Editing a nanobody against FlgB

The target was the flagellar basal body rod protein FlgB from Chlamydiia.

Target sequence: MLSKLGHKNFTLLSKLLDLHSSRHRVHAQNIANVNTPNYRRREFKFNKALRNAMEGGTAAHYKSMQGWVDRPNNTPIRNNGNNVDIDMEMVSMQENSASYEIYSQLYTKRSQAVRSAIKGGM

Starting nanobody, numbered sequentially along the chain: QVQLQESGGGLVQAGGSLRLSCKASGITLSNRYMTWYRQAPGKERELVALIFSESFPVTVDSVKGRFTISRDNVQNTVYLEMNNLKPEDTAVYYCNAFDARLRVHYWGQGTQVTVSS

A model of the two together, with the target as the first chain:
Amino acid sequence: MLSKLGHKNFTLLSKLLDLHSSRHRVHAQNIANVNTPNYRRREFKFNKALRNAMEGGTAAHYKSMQGWVDRPNNTPIRNNGNNVDIDMEMVSMQENSASYEIYSQLYTKRSQAVRSAIKGGM
Amino acid sequence: QVQLQESGGGLVQAGGSLRLSCKASGITLSNRYMTWYRQAPGKERELVALIFSESFPVTVDSVKGRFTISRDNVQNTVYLEMNNLKPEDTAVYYCNAFDARLRVHYWGQGTQVTVSS
């Protein structure tokens, strides 16, 4: 019972950390290619997968979440065919890092609570 | 008043190394993207590297493996370690801080790096 409840929450938080890490890497790749001719920015999305998994509400639903990579057309294409907007990438990376930190802190808090429940049941 | 002061530029032979420093005042480095840009004569200013946290530096492909960005939050300073320098690295190097909330860039005065062949 306790491990099943903890497992569900850890699965969700662990998966969110993985998704945000993947999103961070895609933004970093865009920035590394800001000067690359004909490079088109990528975006890592997972919000639809997250919404669907939250509706299901089980560890299995959370574990099956996957993001995907888009190539959006929402920034101007420069003369070299590249559409990376550094300011947009930095803003998105900062927001993503803030979310990662929140979920990391929640993961740590949940770990401590589970550890205390196991010990404090004495 | 926000100020960014670059130092460490100079003349170096190809294959050599330099370490640039950017001392910030009026802001803290915490929760900010710090970047290095460079501008060669007759060319547009281009991004070289950025860092938000010590764990996630990013460099552009043209300097990958040769340049390393880092920061010291206690000294309120950002560094650019440049190794295996090439003549095409010759430029004025600018430090930049980006305030994402205000969508504002703060620029330093720049430091000249000249790489002779």

All structures and binding effects described here were computed, and none was measured.

1. F52->H + F98->W. The binder's F52, in CDR2, lay against target Q94 and S97, while F98, in CDR3, rested on target D87, M90 and V91. This mutant was predicted to impair binding, so the starting design stayed. H52 only grazed Q94 and W98 lost V91, although framework L47 picked up target V34 and N35. Either new ring may have fitted the helix less well than phenylalanine.

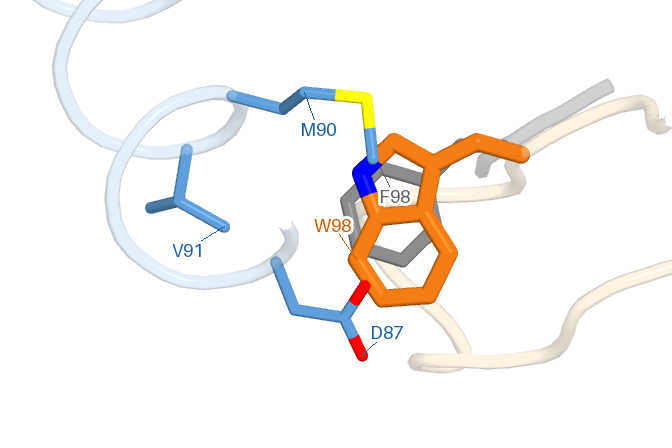
F98->W beside target D87, M90 and V91, with the old side chain gray, the new one orange and target residues blue. Here and below, any dashes link polar atoms that lie close in one sampled model; some don't hold up in repeat predictions, and the text doesn't count them.

2. Y33->F. In CDR1, Y33 sat on target M90, M93 and Q94. Removing its hydroxyl was expected to help, and this became the best design so far. F33 touched the same residues, so the contacts alone did not explain the gain. Plausibly, a hydroxyl next to greasy methionines had shed its water without getting a good hydrogen bond in return.

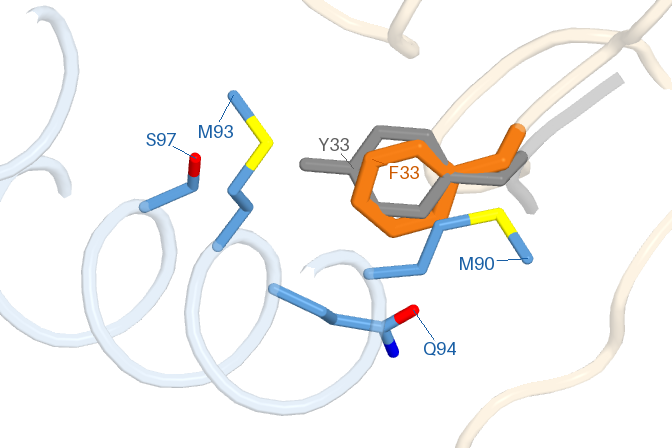
Y33->F with target M90, M93, Q94 and S97.

3. F33->L. The ring of F33 covered target M90, M93 and Q94. Leucine was predicted to impair binding severely, and F33 was retained. No reliable bound arrangement emerged. Since leucine is also hydrophobic, the site probably needed the reach and flat face of an aromatic ring as well.

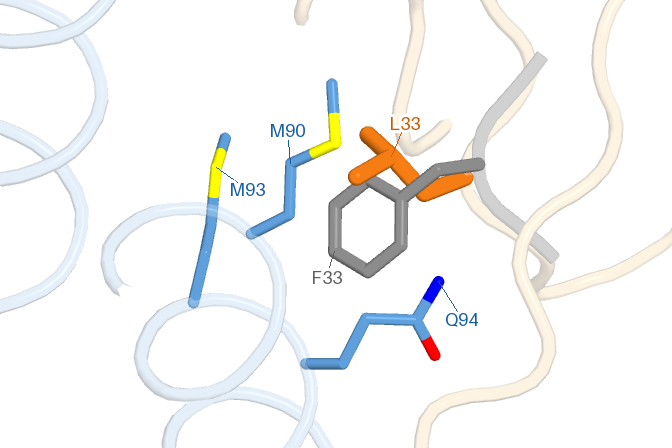
F33->L near target M90, M93 and Q94.

4. T35->Y + R101->Y. The binder's T35, in CDR1, just brushed target M90, and R101, in CDR3, did the same to Q94. Together the tyrosines were expected to hurt badly, and both were dropped. The complex could not be modelled with confidence. A large ring at 35 might have crowded the packing around M90, but neither edit was tested alone.

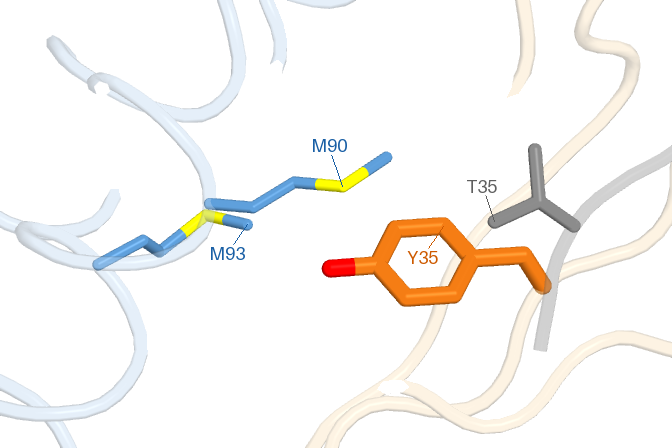
T35->Y alongside target M90 and M93.

5. E54->R + R101->T. E54, in CDR2, had no lasting contact with the target, and R101 hardly reached target Q94. The pair was predicted to improve binding, and both edits entered the best design so far. T101 hydrogen-bonded to Q94, while R54 stayed clear of the target. A short polar side chain may have met the glutamine amide more readily than a long, flexible one, though the charge reversal at 54 could also have contributed.

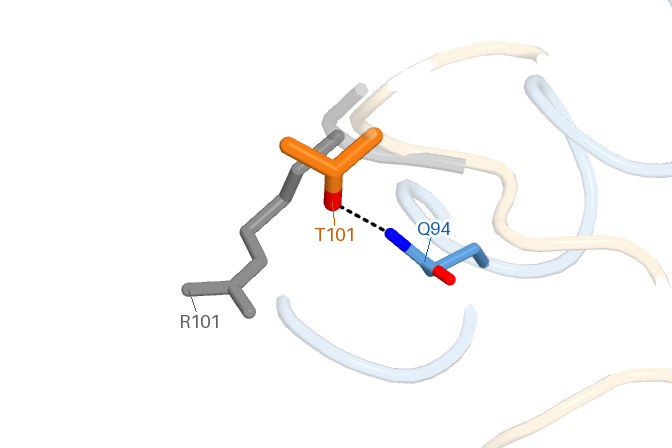
R101->T next to target Q94.

6. L50->I + T59->D. Within CDR2, L50 lay between target I31 and M90, and T59 skimmed target A32. These edits were expected to hurt and were not kept. I50 held the same partners, but D59 drew away. Binder V58 lost I31 and A32, and framework D61 lost its backbone hydrogen bond to A32. F56 gained target S97 and Y100, evidently without compensating. Either the altered branching or the new charge may have loosened the hold on the A32 end of that helix.

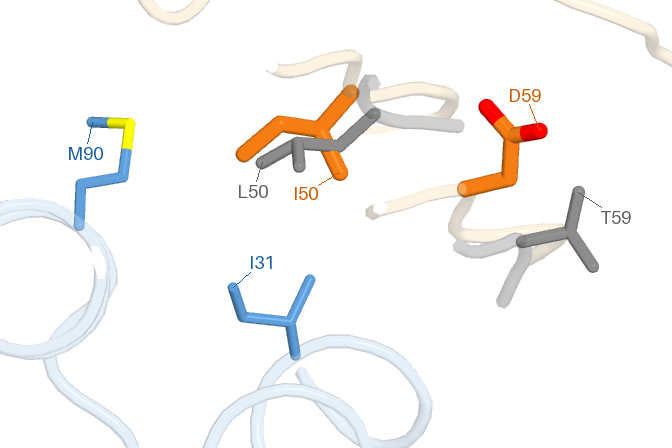
L50->I + T59->D, shown with target I31 and M90.

7. F33->H + F52->L. In the best design so far, F33 leaned on target M90 and M93, and F52 on target H24 and S97. Binding was predicted to be greatly impaired, so both phenylalanines stayed. H33 hydrogen-bonded to the M90 backbone but lost M93, L52 exchanged S97 for M93, and binder L50 came off M90. The hydrogen bond apparently could not repay the lost nonpolar packing, although the blame could not be divided between the edits.

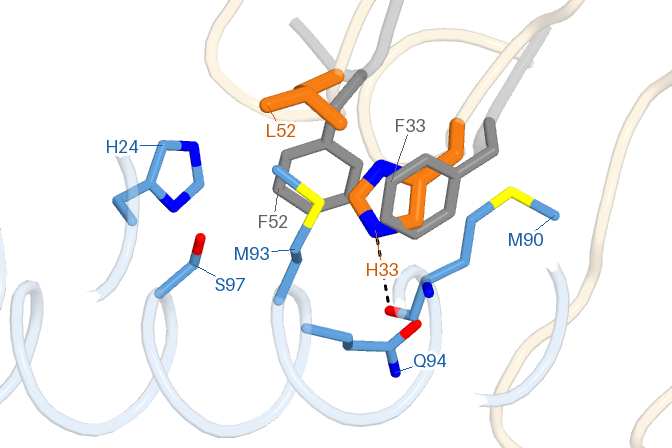
F33->H + F52->L among target H24, M90, M93, Q94 and S97.

8. F98->N + T101->P. F98 spanned target D87, M90 and V91, and T101 hydrogen-bonded to target Q94. This combination was expected to hurt a great deal and was discarded. N98 scarcely reached D87 and M90, and P101 touched Q94 without the hydrogen bond. Binder R103 lost V91, H105 lost its packing against D87, and L47 lost its backbone bond to target N35. Removing the ring, restricting the backbone with proline, or both had probably unseated CDR3.

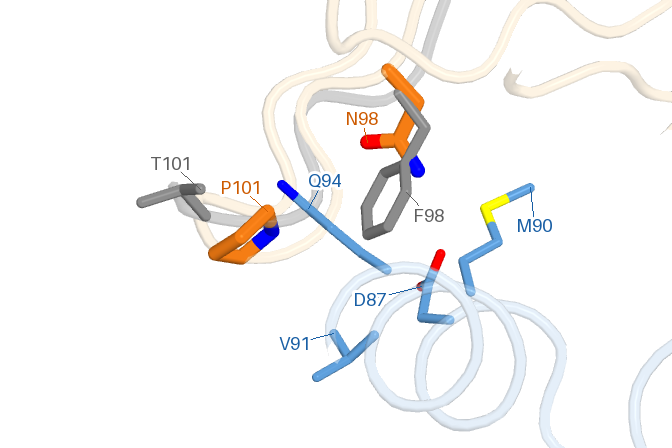
F98->N + T101->P facing target D87, M90, V91 and Q94.

9. F56->N + R103->L. F56, in CDR2, contacted target H24, A28 and M93, while R103, in CDR3, lay along target V91. The prediction was for severely impaired binding, and neither edit was carried forward. With no dependable model of the complex, the cause stayed unclear. Arginine can pack with its stem while keeping its charged tip in water, which leucine cannot imitate.

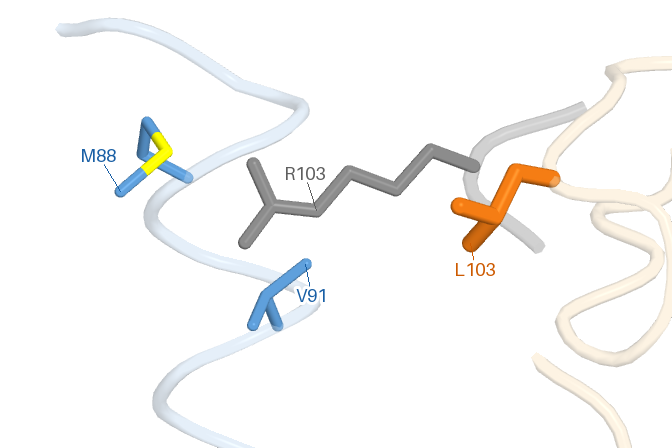
R103->L laid onto the earlier design's pose, near target M88 and V91.

10. V58->W + R103->N. The CDR2 residue V58 nestled against target A28, I31 and A32, and R103 against target V91. Changing both was expected to hurt substantially, leaving the best design so far unchanged. No convincing binding position was found. Alanines let a partner come close to a helix, so tryptophan may have been too bulky there, and asparagine lacked the long stem of arginine.

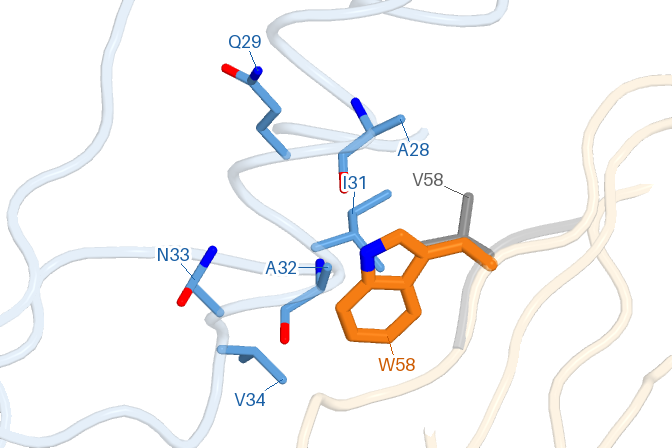
V58->W laid onto the earlier design's pose, with target A28, I31, A32 and their neighbours.

11. F56->Y + R103->S. F56 touched target H24, A28 and M93, and R103 touched target V91. This mutant was predicted to impair binding heavily and was set aside. The nanobody shifted, leaving Y56 without a stable partner and S103 grazing target R23. Binder L47 lost I86, L50 lost I31, and the backbone bond from D61 to A32 broke. Such scattered losses suggested a disturbed overall fit, which either edit could have caused.

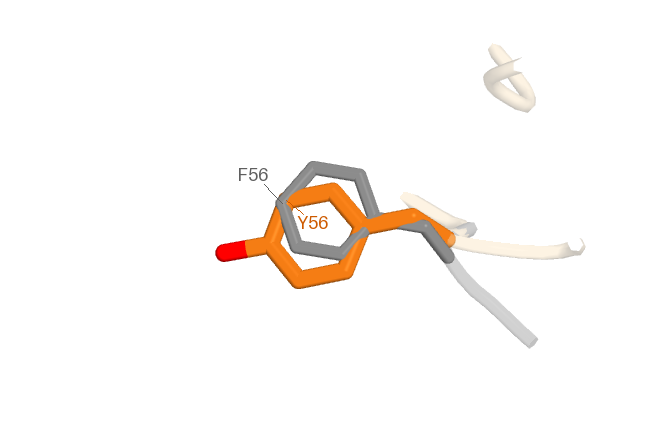
F56->Y, with the old binder laid onto the new pose and no target residue close enough to draw.

12. F56->Y + F98->I. The old rings met target H24, A28 and M93 from position 56, and target D87, M90 and V91 from position 98. Replacing them was expected to hurt severely, so both remained. Y56 kept only H24 and I98 only M90, while binder R103 and H105 lost their packing on V91 and D87. The same CDR3 losses had accompanied N98, hinting that a large ring at 98 supported the loop.

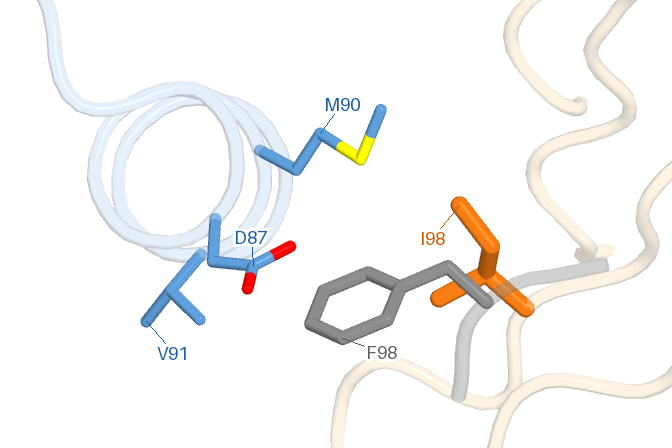
F98->I with target D87, M90 and V91.

13. F52->M. F52 rested against target H24 and S97. Methionine was predicted to leave binding about the same, and F52 stayed. M52 kept H24 and traded S97 for M93. A flexible nonpolar chain could apparently stand in for this ring.

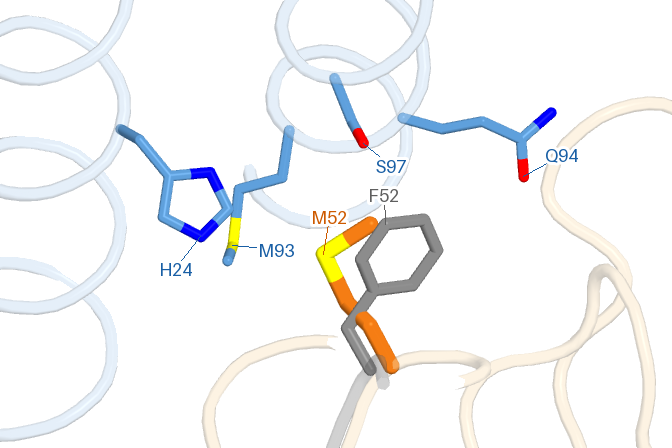
F52->M amid target H24, M93, Q94 and S97.

14. F56->E + T59->V. F56 lay on target H24, A28 and M93, while T59 made only glancing contact with target A32. The two edits were expected to help, giving a new best design so far. E56 had no persistent target contact, and V59 still only skimmed A32. The contacts did not explain the gain, but the ring at 56 was evidently dispensable. That cast more suspicion on the partner edits at 103 and 98 in mutants 9, 11 and 12, without clearing N56 or Y56.

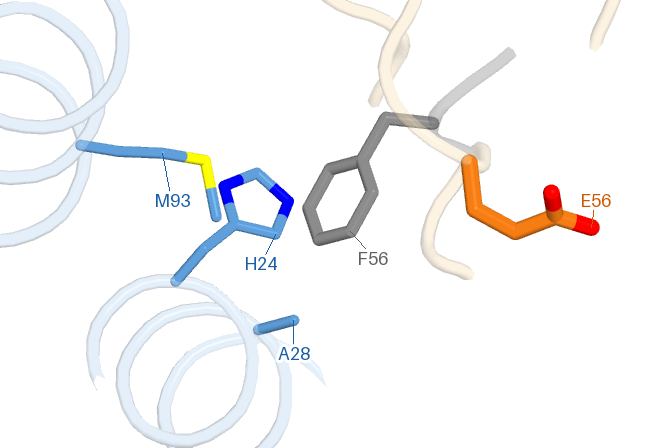
F56->E shown with target H24, A28 and M93.

15. L29->I + V59->T. The binder's L29, in CDR1, made no regular contact with the target, and V59 lightly touched target A32. Little change in binding was predicted, and neither edit was adopted. I29 remained off the interface, and T59 brushed A32 as valine had. Unless the edits cancelled out, neither mattered much.

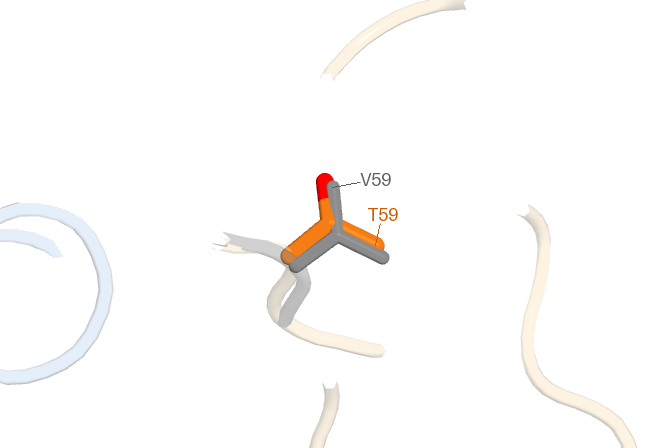
V59->T, with no target residue near enough to draw.

16. L29->I. L29 again started without a consistent target partner. Alone, this edit was expected neither to help nor to hurt, and L29 stayed. I29 also made no lasting contact. Taken with mutant 15, this implied that threonine and valine were interchangeable at 59, pointing to F56->E as the likelier source of the gain in mutant 14.

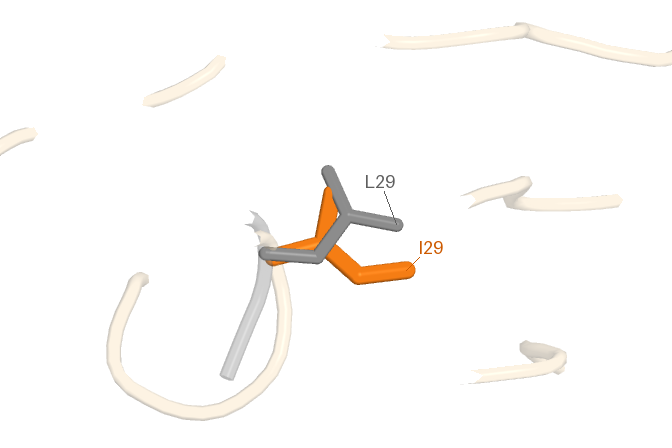
L29->I, with no target residue within drawing range.

17. V58->Q + F98->R. V58 fitted against target A28, I31 and A32, and F98 against target D87, M90 and V91. A large impairment of binding was predicted, and both edits were rejected. The modelling gave no trustworthy complex. Arginine might in principle have paired with D87, but both edits put polar groups onto largely nonpolar patches, where burying them was probably costly.

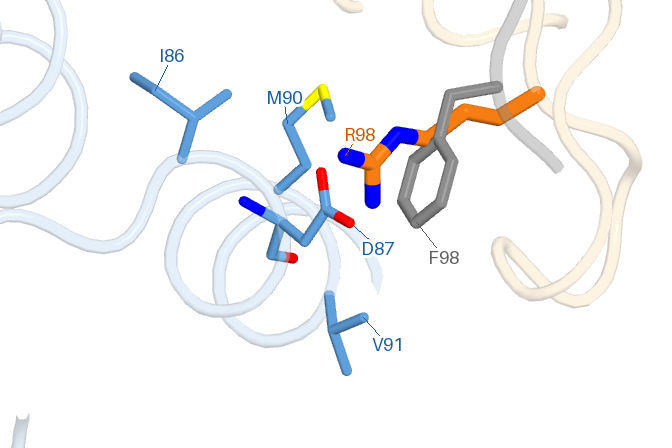
F98->R laid onto the earlier design's pose, beside target I86, D87, M90 and V91.

18. F33->K + T101->P. F33 covered target M90, M93 and Q94, with T101 hydrogen-bonded to Q94. This mutant was expected to hurt greatly and was not kept. The nanobody could not be placed reliably on the target. Lysine probably suited the methionines poorly, and proline could not supply the hydrogen bond, so either could have been responsible.

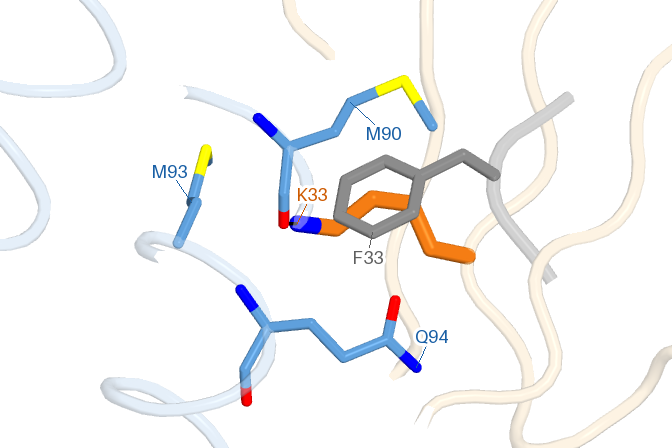
F33->K near target M90, M93 and Q94.

The best design overall was mutant 14, carrying Y33->F + E54->R + F56->E + T59->V + R101->T. It was predicted to bind far better than the start, with a confidently modelled interface.

Final sequence: QVQLQESGGGLVQAGGSLRLSCKASGITLSNRFMTWYRQAPGKERELVALIFSRSEPVVVDSVKGRFTISRDNVQNTVYLEMNNLKPEDTAVYYCNAFDATLRVHYWGQGTQVTVSS

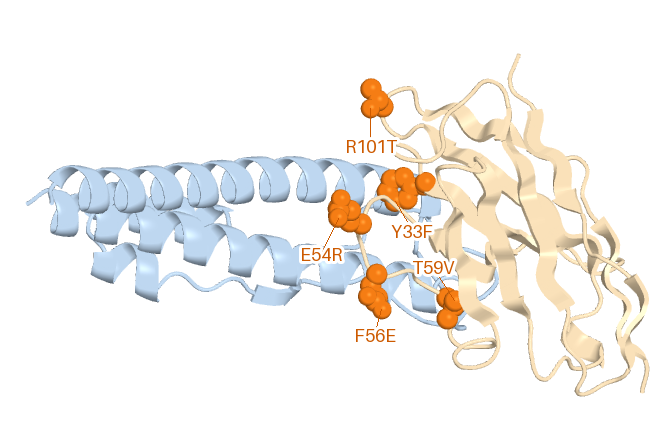
The whole final complex, with the target pale blue, the binder pale orange and side chains that differ from the start as orange spheres.

The predictions favored covering the target's helical face around M90 with nonpolar side chains. Binder position 33 did best with phenylalanine over M90, M93 and Q94, ahead of tyrosine and far ahead of leucine. F98 spanned D87, M90 and V91, and every mutant replacing it fared worse, though each carried a second edit. The same caveat applied to the compact V58 against A28, I31 and A32, to L50 between I31 and M90, and to R103 along V91. Position 52 accepted phenylalanine or methionine.

Around this core, the favored design hydrogen-bonded to the target through T101 to Q94, H105 to D87, E46 to N35, and backbone links from L47 to N35 and D61 to A32. L47 also packed against target V34 and I86. Position 56 needed no ring and did well as glutamate, while conservative swaps at 29 and 59 made little difference. The predictions argued against polar or non-aromatic residues at 33 and 98, extra bulk at 35 or 58, proline at 101 and shorter side chains at 103, although most of those warnings came from paired edits.